Q: A tyrosine on a helix, near a loop rich in aliphatic side chains, marks this site on a PPM-type phosphatase domain-containing protein from Lactobacillaceae. The binder is a nanobody.

Target sequence: MEVAANSVIGKQRISNEDYVGYFKNQQGALIAILADGVGGSNGGEIAASTTVDFIGQAFQNHHISSIIDTKAWLSKTISDVNNKIVEMGIKDESLSKMATTVVVALFFGNQYLLTHLGDSRCYLLRSSQLKQLTVDHSYINFLIEKGEVKDGENIDSNLQNVIVKGLGVSSDADVDISNIQFRPGDQLLLCSDGLTKMVSDETISKILNMRLSGKQKVDRLIDTANDNGGKDNISAILIDDLG

Starting nanobody: QVQLVESGGGLVQAGDSLRLSCAASGRTFSKYAMGWFRQALGKEREFVAVINWNGGSTYYTDSVKGRFTISRDNAKNTVYLQMNSLKPEDTAVYYCARLDIPAMTGWENPELYSYWGQGTQVTVSS

Backbone model:
């Protein structure tokens, strides 16, 4: 199992409010965590880094005994970091508006747990075909789920990018956790919307299908996003050699 | 069912202060952000202020910053708008609204708010 990760500011930005990390516990199991922060005045950076470091450090001390116990642990850990972010905002007004997305992949045995809040994504490449495993927590997807808007229907442009779930935005951070079996040759990509705004799914699939190292693929994805405009912070974690 | 009832509006002179109140029904008031919007005659409804569920963060439209203060009392299921240094341009119907979606962005958009009060008139004479 090989991990490649990178996070860059992007051509049109002056600071990076994305944060990425991967960590191992005492059993050698891997967790990969990506967060895309908002909040201005370094609040987004603090929300994102706190999230990744909190979950990662908690995982280093977690012993995996069962799927059920590990799902419960992950759900509680996400709730705990939400509470920490909220508490930090109460104690320091400059952080009062900070929030972040999160996407987490936790690997053990021949499977992984996947969960997210927000519009940061996880993709699976399997048998040369790319599939998005997460569904963005955007306002348009919320309306589609409620049956108020059809898939592909237009809504006002000022509403299209509204993110309707995250850490630091409510007292609750309830998550759905998927349990997914992995196969030899699978590649798993975690990314922020700085990649997906600039690079199409077709191009992501093309790069992941190249005979390159994981690091070369991540760097190619980020360079492509920058060459296409670099409008936002750009972050990716690629996990390959699953098997 | 959620009901929001505004009060405290009236006719005042420029420079005066008013305090609006919004009483909310239901047990879950403390879970949600609350906003104030206003609508002047012949204009679209515009954002004034929002406060998060625990009172820890507030956001204001530029024209009211430093003059208006949003606050909440979760024990009384009430949100307030303290309006100081009122101007004729502040004349409008003021609406209280509840944001059921934990939006990270875009809370100034009235379309995100699920429940609205009936409004209270504020009239500021010069």
């Amino acid at each position: 199992m090989e991990v490649a990760a990178n996070s860059v500011i992007g051509k049109q930005r002056i600071s990076n409010e994305d944060y990425v990390g991967y960590f191992k516990n005492q059993q050698g199991a891997l967790i990969a965590i990506l967060a895309d922060g908002v909040g201005g005045s370094n609040g987004g950076e603090i929300a994102a880094s706190t999230t990744v470091d909190f979950i990662g450090q908690a995982f280093q001390n977690h012993h995996i005994s069962s799927i059920i116990d590990t799902k419960a642990w992950l759900s509680k850990t996400i709730s705990d970091v939400n509470n920490k972010i909220v508490e930090m905002g109460i104690k320091d007004e400059s952080l009062s508006k900070m929030a972040t997305t999160v996407v987490v992949a936790l690997f053990f045995g021949n499977q992984y747990l996947l969960t997210h809040l927000g519009d940061s994504r996880c993709y699976l490449l399997r048998s040369s075909q790319l599939k998005q495993l997460t569904v963005d927590h955007s306002y348009i997807n919320f309306l589609i789920e409620k049956g108020e808007v059809k898939d592909g229907e237009n809504i006002d442009s000022n509403l299209q990018n509204v993110i309707v779930k995250g850490l630091g935005v409510s007292s609750d951070a309830d998550v759905d956790i998927s349990n997914i079996q992995f196969r030899p040759g699978d590649q798993l990509l975690l990314c922020s919307d700085g990649l997906t705004k600039m690079v199409s799914d077709e191009t992501i699939s093309k790069i992941l299908n190249m005979r390159l190292s994981g690091k070369q693929k991540v760097d190619r994805l980020i360079d492509t996003a920058n060459d296409n405009g670099g409008k936002d912070n750009i972050s990716a974690i690629l996990i390959d050699d699953l098997g | 069912q959620v009901q929001l009832v505004e009060s405290g509006g009236g006719l005042v002179q420029a420079g005066d202060s008013l305090r609006l109140s919004c009483a909310a029904s239901g047990r879950t008031f403390s879970k949600y952000a609350m906003g104030w919007f206003r609508q002047a005659l012949g204009k679209e409804r515009e954002f004034v202020a929002v406060i998060n569920w625990n009172g820890g963060s507030t956001y204001y439209t530029d024209s009211v910053k430093g003059r208006f203060t949003i606050s909440r009392d979760n024990a009384k299921n009430t949100v307030y708008l303290q309006m100081n240094s009122l101007k004729p341009e502040d004349t409008a119907v003021y609406y209280c609204a509840r944001l059921d979606i934990p939006a990270m962005t875009g809370w100034e958009n009235p379309e995100l708010y699920s429940y609205w009060g009936q409004g209270t008139q504020v009239t500021v004479s010069s």

How do they meet?

A: All structures and binding effects here are predictions, not measurements. Numbering is sequential along each chain, not an antibody scheme. The nanobody's CDR3 lies against that tyrosine, Y139, and the loop around V164, while CDR2 reaches V86, S96 and K97. Swaps are always in the nanobody, and the residues they touch belong to the target.

Q: The first step makes P102M and N109D in CDR3. P102 rests on V169, while N109 hydrogen-bonds to N158 and touches L159. What happens?

A: Predicted binding is greatly reduced. M102 meets S170 instead of V169, and D109 loses the hydrogen bond. Proline's rigidity may help shape the loop, though either swap could be responsible.

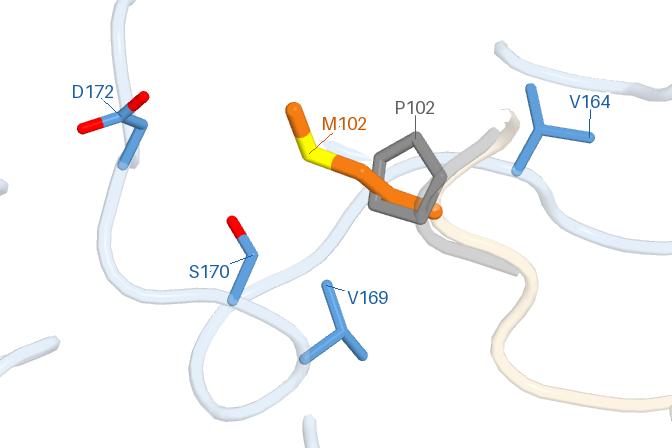
P102M near target V164, V169, S170 and D172, with the old side chain gray, the new one orange and target residues blue. In every panel, a dashed line is a polar contact in that particular model; the discussion ignores those that don't recur across predictions.

Q: What about G56N with L112D? G56, in CDR2, grazes S96, and L112, in CDR3, lies against Y139, L159 and V162.

A: The pair scores far below the start. No reliable pose emerges, but a charge on that hydrophobic patch is a plausible cause.

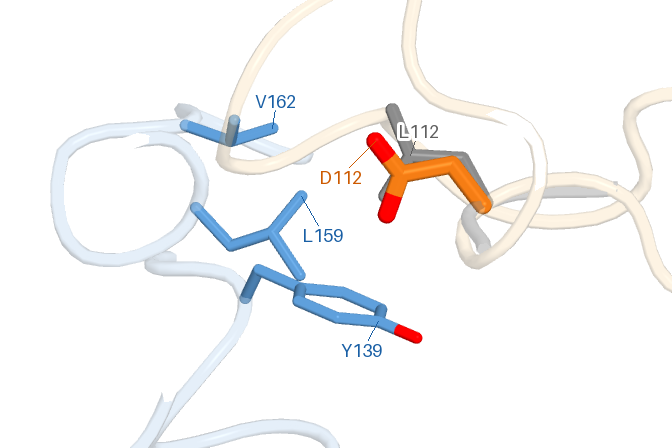
L112D laid onto the earlier design's pose, beside target Y139, L159 and V162.

Q: Next come N54T and E111Q. N54, in CDR2, skims V86 and I90. E111, in CDR3, touches L159, makes a backbone hydrogen bond to Y139 and sits near D156.

A: The predicted effect is positive, and this becomes the best design so far. T54 settles against I90, while Q111 keeps both contacts without placing a negative charge beside D156. Either change could help.

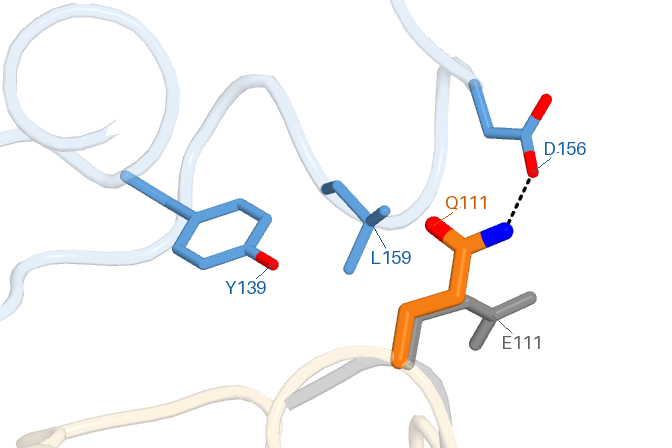
E111Q with target Y139, D156 and L159.

Q: On that design, what do G56H and N109L do? G56 still grazes S96, and N109 now touches only L159.

A: Predicted binding is improved, so both carry forward. H56 reaches I90, L109 lies against N158, and the nanobody's T105 gains a hydrogen bond to the N161 backbone. The larger side chains may cover more of the target.

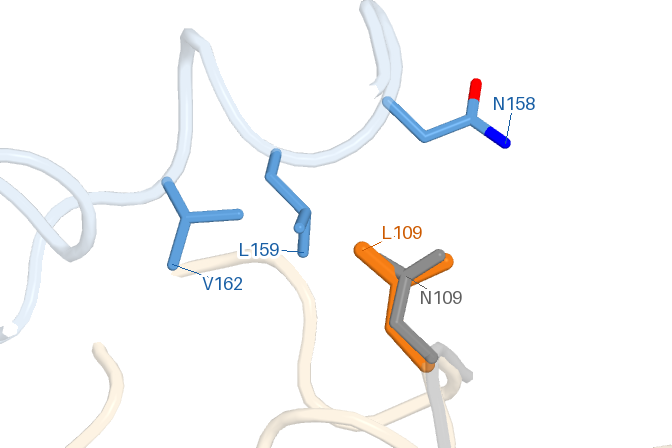
N109L with target N158, L159 and V162.

Q: And H56I with L112V? H56 contacts I90, and L112 here contacts Y139 and V162.

A: This scores below the best design so far. I56 trades I90 for S96, and V112 keeps only Y139. Valine may be too short to span the patch.

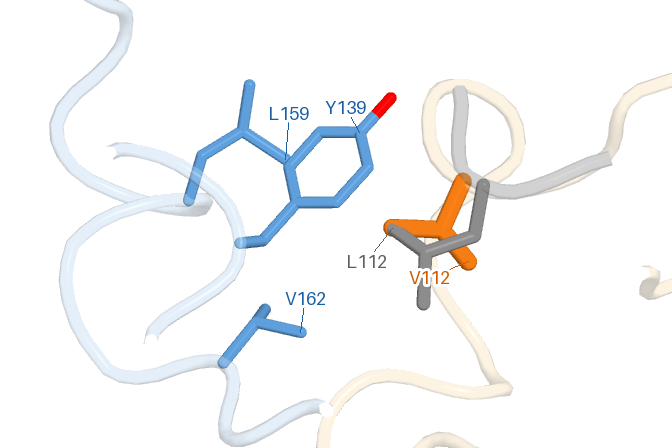
L112V with target Y139, L159 and V162.

Q: Consider S57L in CDR2 with I101V and P102N in CDR3. S57 hydrogen-bonds to the S96 backbone, I101 meets Y139, F142 and V164, and P102 touches K165 and V169.

A: The combination is predicted to be very damaging. L57 touches S96 and K97 without that bond, and the nanobody's T58 loses its backbone bond to K97. V101 keeps its partners, but N102 moves to S170, as M102 did, again suggesting that proline positions the loop.

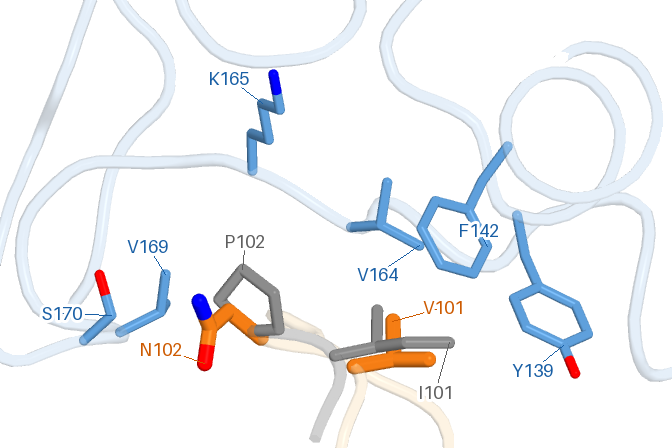
P102N and I101V with target Y139, F142, V164, K165, V169 and S170.

Q: What of Y59H, T105N and L112Y? Y59, in CDR2, rests on K97. T105 hydrogen-bonds to the backbones of N161 and I163, and L112 touches Y139 and V162.

A: The predicted effect is strongly negative. All those contacts survive, and Y112 even adds V164, so the contacts leave the drop unexplained.

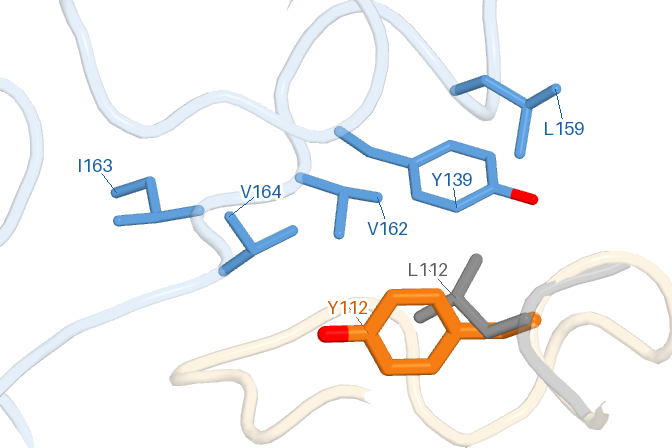
L112Y with target Y139, L159, V162, I163 and V164.

Q: Another step combines W53K, A103V and L109S. W53, in CDR2, covers V86, V169, S170 and S171. A103, in CDR3, brushes I163, V164 and V169, and L109 touches N158.

A: Predicted binding falls sharply. K53 offers just a hydrogen bond to S171, S109 hardly reaches L159, and the nanobody's T54, T58 and Q111 each lose an interaction. V103 does engage V162 and V164. Losing the broad tryptophan ring is a likely cost.

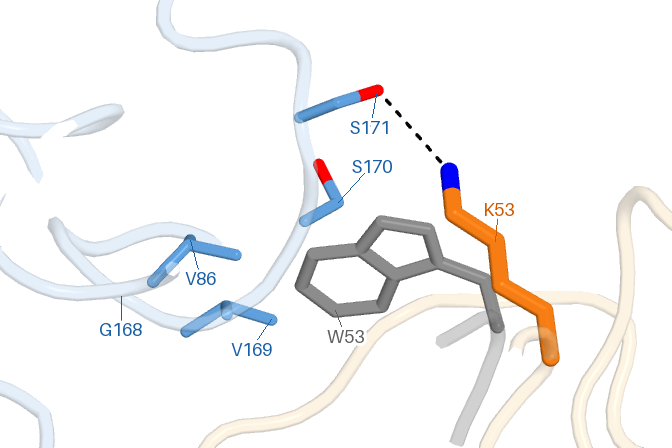
W53K with target V86, G168, V169, S170 and S171.

Q: How do T54Y and A103I fare? T54 touches I90, and A103 has only those glancing contacts.

A: They score below the best design so far. Y54 adds V86 and I103 meets V164, so lost contacts are not the explanation. One of them may be too bulky.

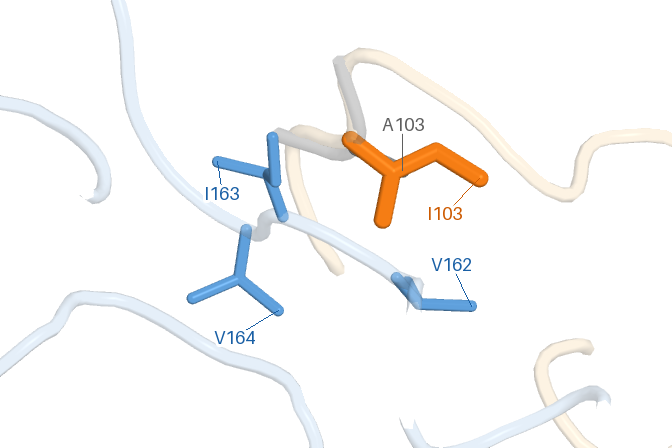
A103I with target V162, I163 and V164.

Q: And W53R with Y59L, replacing the ring over V86 and V169 to S171, and the ring on K97?

A: This is predicted to be highly damaging. L59 still touches K97, but R53, like K53, only bonds to S171. The nanobody's T54, P102 and T105 also lose contacts. A flexible, charged chain seems a poor substitute on this partly hydrophobic surface.

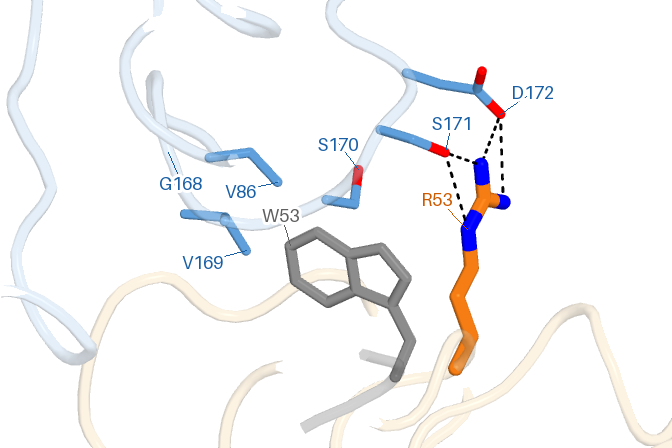
W53R with target V86, G168, V169, S170, S171 and D172.

Q: What about A103E and L112G? A103 brushes I163, V164 and V169, while L112 lies on Y139 and V162.

A: The variant scores far below the best design so far, and its pose is uncertain. Presumably it is costly to put a charge among aliphatic residues, to remove the leucine side chain, or both.

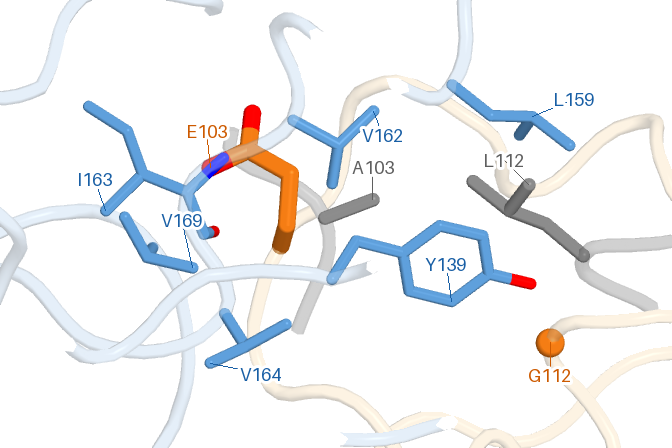
A103E and L112G with target Y139, L159, V162, I163, V164 and V169.

Q: Now take W53L and I101Y. W53 covers V86 and V169 to S171, and I101 sits against Y139, F142 and V164.

A: Predicted binding is much reduced. L53 reaches only S170, and the nanobody's T58 loses its bond to K97, while Y101 retains the same partners. Position 53 appears to need breadth as well as hydrophobicity.

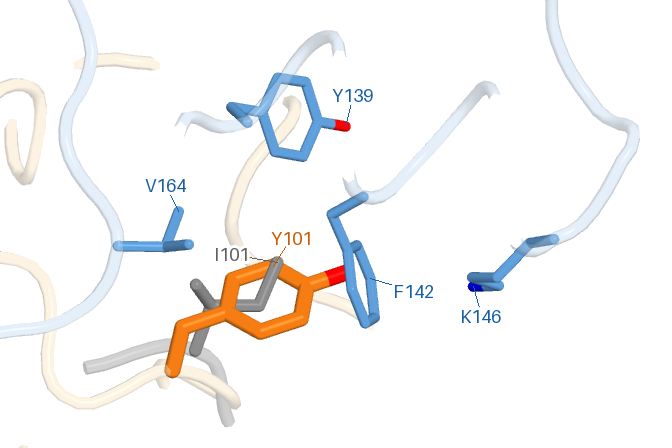
I101Y with target Y139, F142, K146 and V164.

Q: What follows from S57M, Y59S and A103V? S57 bonds to the S96 backbone, Y59 rests on K97, and A103 brushes I163, V164 and V169.

A: The set is predicted to be advantageous and becomes the best design so far. M57 lies along S96 and K97, S59 largely withdraws, and V103 engages V162 and V164. The nanobody's H56 gains G89 and S96, and its M104 gains G166. Better packing may outweigh the hydrogen bonds lost at positions 57, 58 and 105. A103V also appeared in a much lower-scoring variant, so its own share is unknown.

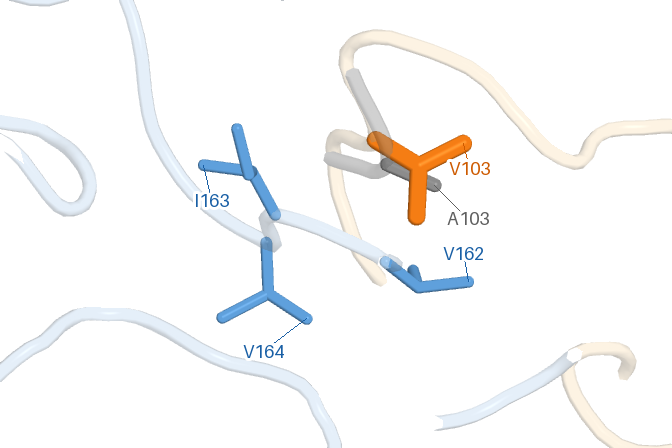
A103V with target V162, I163 and V164.

Q: From there, what do T58N and V103Y do? T58 now only skims K97, and V103 contacts V162 and V164.

A: The predicted effect is heavily negative. N58 stays peripheral, and Y103 makes only glancing contacts. The nanobody's H56 loses G89 and S96, and its I101 loses Y139. The ring probably fits poorly where valine sat.

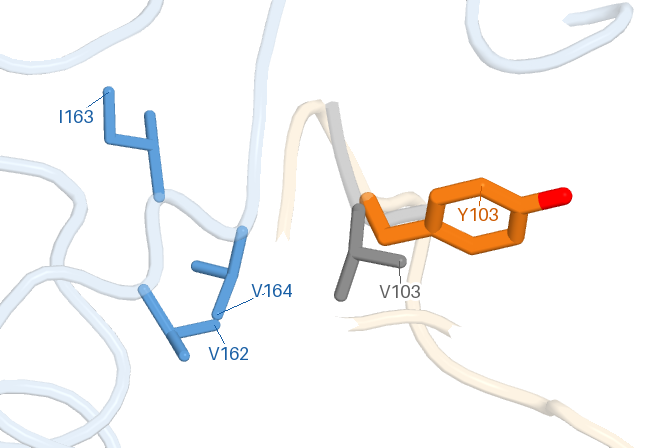
V103Y with target V162, I163 and V164.

Q: Which design is best overall?

A: The one carrying N54T, G56H, S57M, Y59S, A103V, N109L and E111Q. It scores far above the start, with a confidently predicted interface.

Final nanobody: QVQLVESGGGLVQAGDSLRLSCAASGRTFSKYAMGWFRQALGKEREFVAVINWTGHMTSYTDSVKGRFTISRDNAKNTVYLQMNSLKPEDTAVYYCARLDIPVMTGWELPQLYSYWGQGTQVTVSS

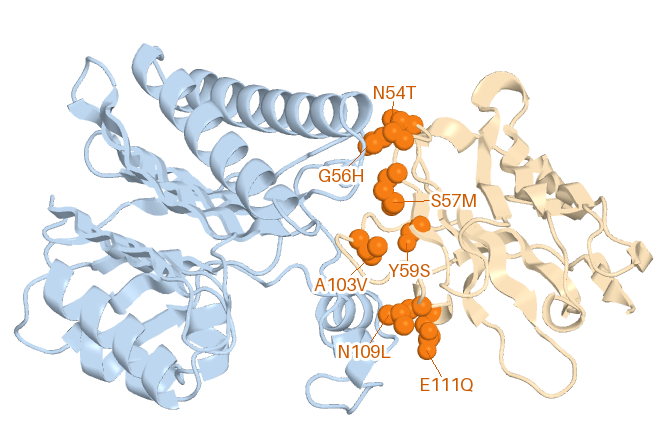
The final complex, with the target pale blue, the nanobody pale orange and side chains that differ from the start as orange spheres.

Q: What does this target want from a binder?

A: The predictions favor closely fitted, mostly hydrophobic contacts, though every step combines swaps, so single preferences are inferences. In CDR3, that means I101 against the target's Y139, F142 and V164, a rigid P102 by V169, a compact V103 on V162 and V164, and L112 across Y139, L159 and V162. M104, never varied, reaches V38, A99 to T101, I163, G166 and V169, and pairs backbones with I163. Leucine suits position 109 beside N158 and L159, and neutral glutamine suits 111 near D156.

In CDR2, they favor the broad ring of W53 over V86 and V169 to S171, T54 and H56 on I90, and M57 along S96 and K97. They weigh against replacing W53, P102 or L112, against a charge or large ring at 103, and against assuming that more contacts make a better fit.